Nanobody design against the outer membrane lipoprotein-sorting protein from Rufibacter

Target sequence: MRLILFLLLFSGSLLSLKCQQNAPATENSTADPKAAAIAQNVMEALGGQEGWDNTRYLAWTFNNQYHVWDKKTNDLRYERGDSLVVIYNLDNKEGQVFLRGTQVTDTATANPILRRMYPAWANNSYWLLMPYKLQDPGVTLAYVGEGKTQAGAPAEILQMTFSKVGVTPENKYLVAVDKQSNLITEWSYFSKYTDDTATFTRPWTNYQRYGDILLSSGRSTDPADRVNIRDIAVPASLPAEVFKSPTPLDRSRIK

Starting nanobody, numbered sequentially: EVQLVESGGGLVQPGGSLRLSCAASGFTFSSYSMSWVRQAPGKGLEWIGRIKKDGNTDYNPSLKSLVTISRDNSKNTLYLQMNSLRAEDTATYYCARVDPGFEDDDSKLGGLDYWGQGTTVTVSS

Folding the sequences together gives this model.
Amino acid sequence: MRLILFLLLFSGSLLSLKCQQNAPATENSTADPKAAAIAQNVMEALGGQEGWDNTRYLAWTFNNQYHVWDKKTNDLRYERGDSLVVIYNLDNKEGQVFLRGTQVTDTATANPILRRMYPAWANNSYWLLMPYKLQDPGVTLAYVGEGKTQAGAPAEILQMTFSKVGVTPENKYLVAVDKQSNLITEWSYFSKYTDDTATFTRPWTNYQRYGDILLSSGRSTDPADRVNIRDIAVPASLPAEVFKSPTPLDRSRIK
Amino acid sequence: EVQLVESGGGLVQPGGSLRLSCAASGFTFSSYSMSWVRQAPGKGLEWIGRIKKDGNTDYNPSLKSLVTISRDNSKNTLYLQMNSLRAEDTATYYCARVDPGFEDDDSKLGGLDYWGQGTTVTVSS
Repeated sequence: MRLILFLLLFSGSLLSLKCQQNAPATENSTADPKAAAIAQNVMEALGGQEGWDNTRYLAWTFNNQYHVWDKKTNDLRYERGDSLVVIYNLDNKEGQVFLRGTQVTDTATANPILRRMYPAWANNSYWLLMPYKLQDPGVTLAYVGEGKTQAGAPAEILQMTFSKVGVTPENKYLVAVDKQSNLITEWSYFSKYTDDTATFTRPWTNYQRYGDILLSSGRSTDPADRVNIRDIAVPASLPAEVFKSPTPLDRSRIK
Repeated sequence: EVQLVESGGGLVQPGGSLRLSCAASGFTFSSYSMSWVRQAPGKGLEWIGRIKKDGNTDYNPSLKSLVTISRDNSKNTLYLQMNSLRAEDTATYYCARVDPGFEDDDSKLGGLDYWGQGTTVTVSS
């Protein structure tokens, strides 16, 4: 299954679009009070809103894509394999593409790669950071009920949708909040809101502390699966070359 | 460690033919689509084509009549057959692996994750 195709349809444009609009429009949505209370408990278990707001630098690998993101400036470093490096800014959507250490100046080659950076960041950051985004502008939460994860653990089930209340959404997530820890431990994605069968269901396991926040790395029962998040770091500072070097970084220096 | 090593380059006369090889190691070769890319002196990178893991191929339309890509999974080897070579086909030729998550990359080059060091073909009388 091509995770990128499904994730691009969900994540990047729709989330960015909602965040770029006047936030008060989504603040007027009727919230489910039980869903909101569960979401607040999740945020507290993760380290709280202040820990998230104070986090500046994030690094991670998802699906063979390595990222270093400066959350304050919206500078992004993106790497794939041993040859592709992109230095990019999420606000102005401009950047430089390097292949095998040489800048790509041919716009027919560079422009398709650059056009992917924002959707890739949005999708790939959602696979790392979704639990911090439950109450973002444009998200509608509903309490579904009690359930169990595929591992059999009791959970409170929340639905996330991304349209106005009363409008049928295109897609949905169901997230399982573990009743004991208040951490999200599973999610299911439905590419059509009305589907009875999830497009995928993935665990959220191996929570660890990085700076002031908890982040989960496990997305599969197979530890070799590319969907698992690797190279996670929340560094206090970055080496100077991070937003300059045309060749892949030594990731061990990003910690 | 993923390694790709091209061979078979050299001097060839105009109108001639040449077959390049790429030896793969450090990964399950049969599970990956593979590409050839070339770079003429002073020019940008030019995607030649791809062979999928099922054996189906697609090519740069401007090169389609000149090239055939094949693979031998039992030998972990990718091939590029070039025919009716011209002086403008002088280039360094690279073997590259297609990242399975990025087979539909519109740029073609942006979907490649590991590259060989290249082999040089010179078409000259």

Every structure and every effect on binding described here came from computation, not from an experiment.

1. Alanine in place of Gly111, in the binder's CDR3 loop, left the nanobody a stronger predicted binder. Glycine had only grazed the target's Arg80 and alanine did the same, so the contacts did not explain the gain. Alanine allows fewer backbone conformations and may have steadied the loop. This candidate became the template, the design on which further substitutions were made.

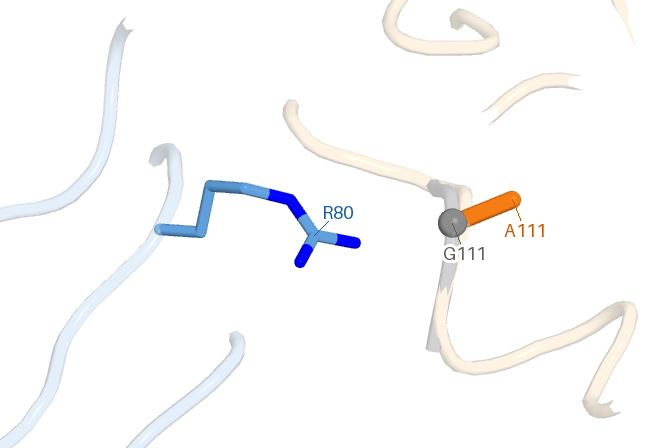
Alanine (orange) in place of Gly111 (gray), with the target's Arg80 in blue. Throughout, dashed lines are the polar contacts of just the one model drawn; only those that persist from model to model count as bonds in the text.

2. What phenylalanine in place of Gly110 did, basically, was boost predicted binding. This CDR3 position kept its backbone hydrogen bond to the target's Arg80, and the new ring settled against target residues Tyr78, Leu84, Ile113, Arg116 and Met117. Elsewhere, the binder's Leu109 lost contact with the target's Leu99 and Thr109, while its Trp115 traded a hydrogen bond to Ser83 for packing against Leu99. Covering a largely hydrophobic patch probably outweighed those losses. The substitution joined Ala111 in the template.

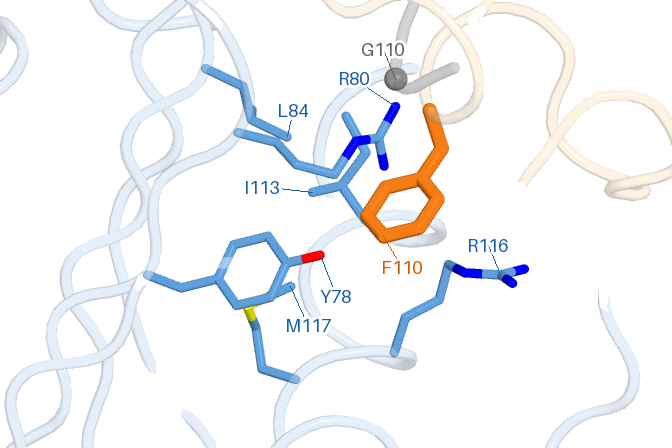
Phenylalanine in place of Gly110, with target residues Tyr78, Arg80, Leu84, Ile113, Arg116 and Met117.

3. Carrying tyrosine in place of Gly101 in CDR3, the binder was expected to attach with about equal firmness. Glycine had scarcely reached the target's Arg226, whereas tyrosine lay against it and against Arg2, Leu5 and Asn63. The binder's Phe110, however, lost contact with the target's Met117, which may have offset the added packing. The template kept glycine.

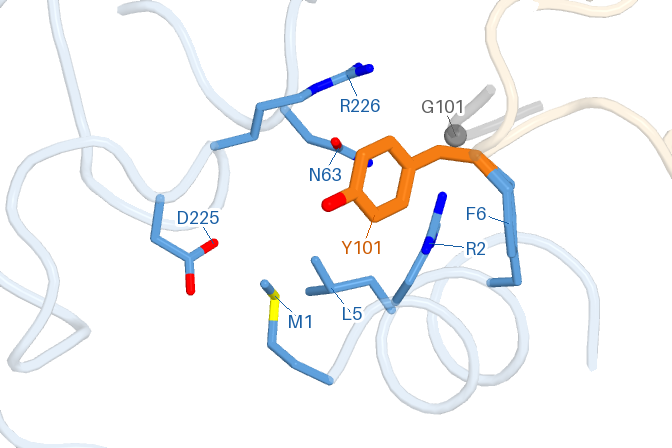
Tyrosine in place of Gly101, with target residues including Arg2, Leu5, Asn63 and Arg226.

4. Asparagine in place of Asp113 made for a far weaker binder in the prediction. Both versions of this CDR3 residue formed a backbone-to-backbone hydrogen bond with the target's Asp82, so the contacts gave no reason for the drop. The two side chains are similar in shape, which suggested that the negative charge mattered on this arginine-rich part of the target. Asp113 stayed.

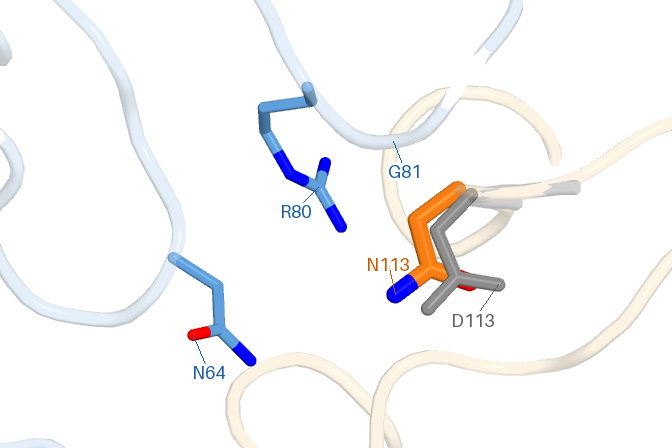
Asparagine in place of Asp113, with target residues Asn64, Arg80 and Gly81.

5. The effect of tyrosine in place of Phe102, also in CDR3, was to reduce modelled binding. Phenylalanine had rested against the target's Gln65 and Arg80. Tyrosine still leaned on Arg80 but met Gln65 through a hydrogen bond instead. A hydroxyl must shed water to enter an interface, and the new bond perhaps repaid neither that cost nor the lost packing. The template was unchanged.

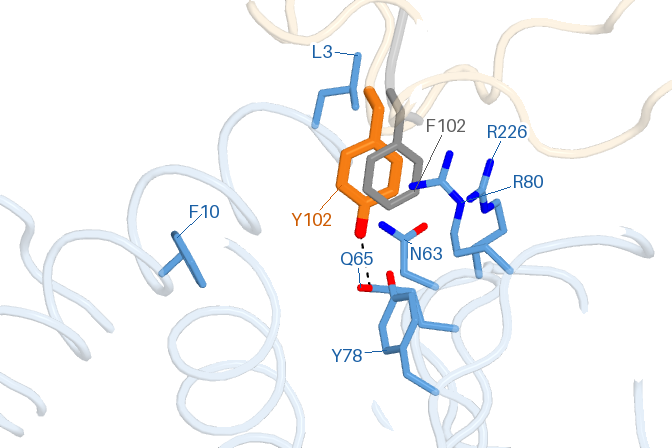
Tyrosine in place of Phe102, with target residues including Gln65, Tyr78 and Arg80.

6. With aspartate in place of Ala111, the binder was predicted to hold the target much less firmly. In the current template, alanine made a backbone hydrogen bond to the target's Arg80, but aspartate only brushed that residue. No salt bridge formed despite the opposite charges, so the carboxylate may have unsettled the loop without finding a partner. Alanine was retained.

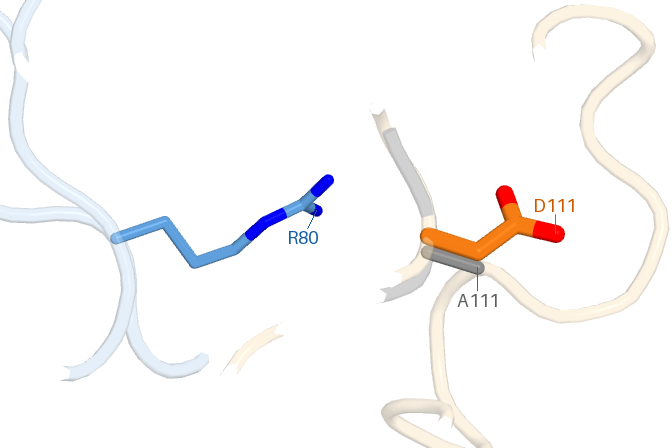
Aspartate in place of Ala111, with the target's Arg80.

7. Serine in place of Phe110 left a far weaker predicted binder. Serine preserved the backbone hydrogen bond to the target's Arg80, but of the patch the ring had covered it reached only Ile113. Arg80 also switched its salt bridge from the binder's Asp99 to Asp105, and the binder's Trp115 came away from the target's Leu99. Together with the earlier gain over glycine, this pointed to a need for hydrophobic bulk, and Phe110 remained.

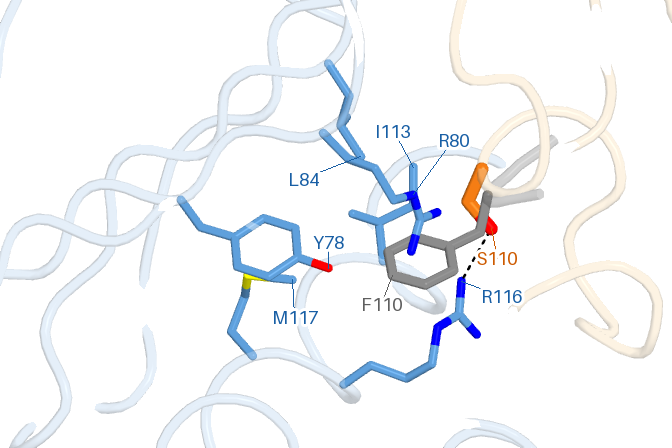
Serine in place of Phe110, with target residues Tyr78, Arg80, Leu84, Ile113, Arg116 and Met117.

8. What tryptophan in place of Phe102 did was cut computed binding sharply. It touched the target's Gln65 and Arg80 just as phenylalanine had, so the contacts alone did not account for the loss. The larger indole may have fitted the space poorly. The candidate was set aside.

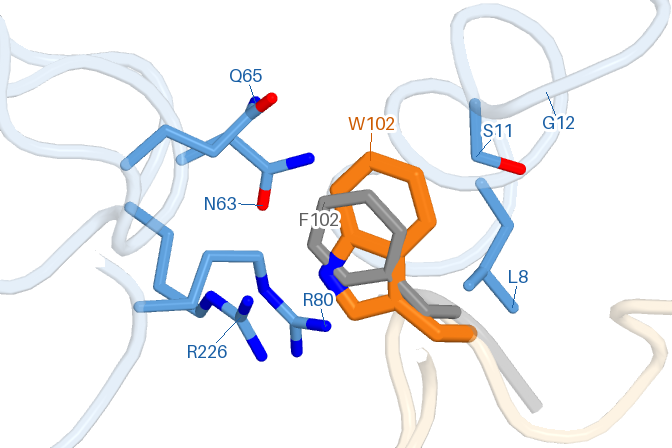
Tryptophan in place of Phe102, with target residues including Asn63, Gln65 and Arg80.

9. Carrying isoleucine in place of Phe102, the binder was expected to attach less firmly. Isoleucine stayed against the target's Arg80 but lost Gln65. The binder's Phe110 gained packing with Arg80, while its Trp115 lost a backbone hydrogen bond to the target's Asp82. Hydrophobicity alone seemed insufficient, since a branched side chain cannot present the flat face of a ring. The template kept Phe102.

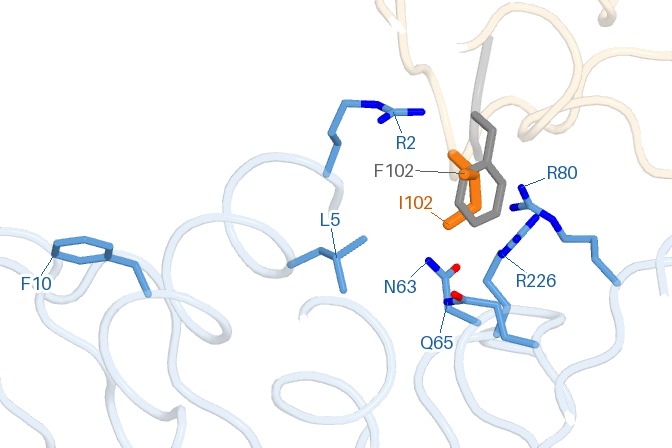
Isoleucine in place of Phe102, with target residues including Gln65, Arg80 and Arg226.

10. Histidine in place of Asp99, in CDR3, left the nanobody a much weaker binder as modelled. Aspartate had formed salt bridges with the target's Arg80 and Arg226 and a hydrogen bond with Asn64. Histidine could not be placed reliably, so its contacts were unknown. A bulkier, mostly neutral ring would be unlikely to replace a carboxylate shared by two arginines. Asp99 was kept.

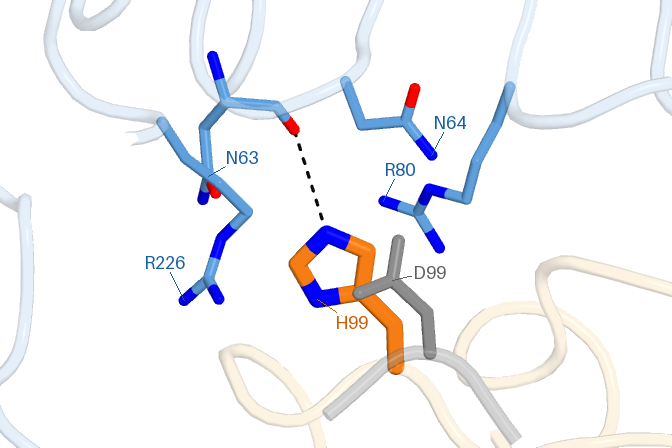
Histidine in place of Asp99, with target residues Asn63, Asn64, Arg80 and Arg226.

11. Arginine in place of Gly101 greatly reduced predicted binding. Unlike glycine, it hydrogen-bonded to the backbone and side chain of the target's Asn63 and pressed against both Asn63 and Arg226. It also put positive charge beside Arg226, as the binder's Arg97 now did too, and the binder's Asp99 lost its hydrogen bond to the target's Asn64. Since a bulky tyrosine had been tolerated here, repulsion was a likelier cause than size. The template stood.

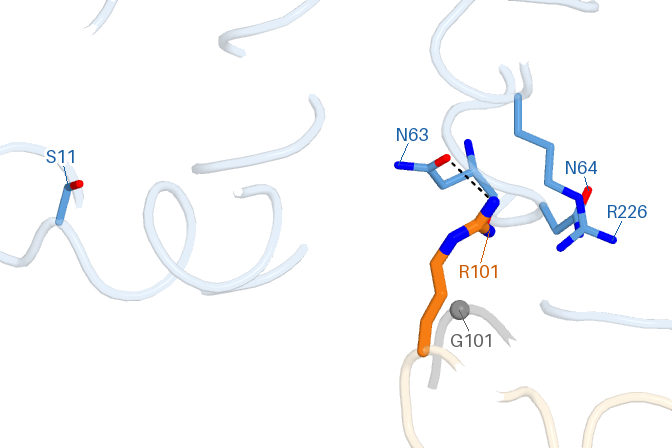
Arginine in place of Gly101, with target residues Ser11, Asn63, Asn64 and Arg226.

12. With tryptophan in place of Phe110, the binder was predicted to attach about as firmly as the template. The indole covered the same target patch, kept the backbone hydrogen bond to Arg80 and added packing against it. In exchange, the binder's Asp99 lost its links to the target's Asn64 and Arg80, and its Trp115 lost the backbone bond to Asp82. Gains and losses apparently cancelled, and phenylalanine stayed.

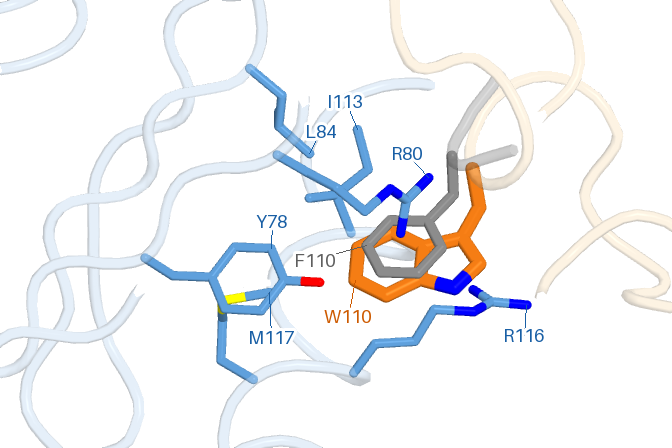
Tryptophan in place of Phe110, with target residues Tyr78, Arg80, Leu84, Ile113, Arg116 and Met117.

13. Glutamine in place of Gly101 gave a weaker predicted binder. It added hydrogen bonds to the target's Asn63 and Gln65 and packed against Asn63, while the binder's Phe110 gained packing with the target's Arg80. As with arginine, the bond from the binder's Asp99 to the target's Asn64 disappeared. Hydrogen bonding from position 101 may have disturbed that neighbouring network, at a smaller cost without a positive charge. Glycine remained.

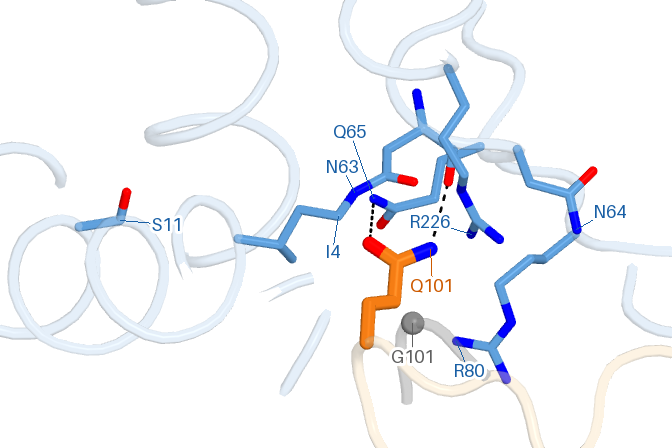
Glutamine in place of Gly101, with target residues including Asn63, Asn64, Gln65 and Arg226.

14. What glutamate in place of Asp105 did was strengthen predicted binding. This CDR3 residue kept its salt bridge with the target's Arg116 and now also packed against it. The extra methylene probably let the side chain lie along the arginine while the charges stayed paired. This candidate became the template.

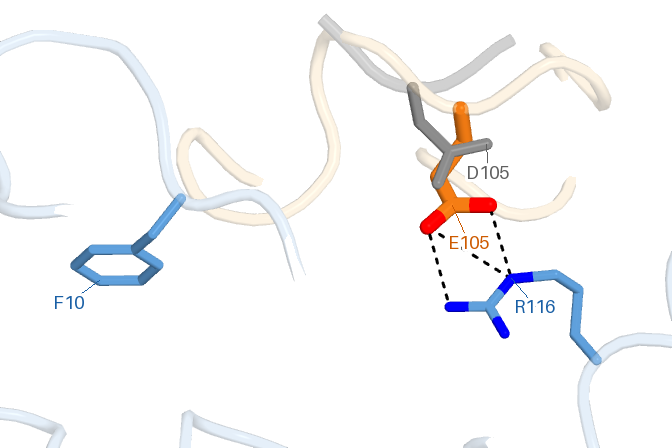
Glutamate in place of Asp105, with target residues Phe10 and Arg116.

The best design combined Glu105, Phe110 and Ala111. It was predicted to bind far better than the starting nanobody, and its interface was modelled with confidence.

Final sequence: EVQLVESGGGLVQPGGSLRLSCAASGFTFSSYSMSWVRQAPGKGLEWIGRIKKDGNTDYNPSLKSLVTISRDNSKNTLYLQMNSLRAEDTATYYCARVDPGFEDEDSKLFALDYWGQGTTVTVSS

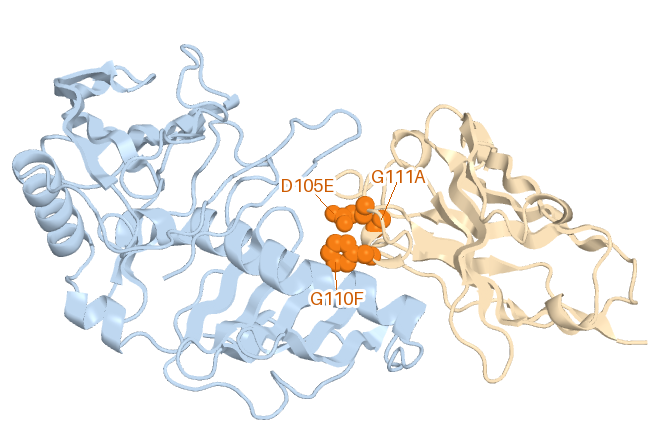
The final complex, with the target in pale blue, the binder in pale orange and the substituted side chains Glu105, Phe110 and Ala111 as orange spheres.

The predictions favored a CDR3 that brought aromatic rings and negative charge to this target. Binder position 110 needed a large ring, phenylalanine or tryptophan, over the target's Tyr78, Leu84, Ile113, Arg116 and Met117. Position 102 was stricter, with phenylalanine preferred to tyrosine, isoleucine and especially tryptophan. Acidic residues did best at position 99, where aspartate paired with the target's Arg80 and Arg226, at 105, where glutamate met Arg116, and at 113, where aspartate was preferred for less clear reasons. Alanine suited position 111, and glycine sufficed at 101. The binder's Tyr114 and framework residues Leu45, Tyr94 and Trp115 to Gln117 completed the interface around the target's Gly81 to Ser83, Leu99 and Arg100, but were never varied.

The predictions argued against removing the charge at 99 or 113, shrinking 110, placing aspartate at 111, or putting glutamine or arginine at 101. Added hydrogen bonds were a poor guide on their own, since the candidates that gained them at 101 or 102 were all predicted to bind more weakly.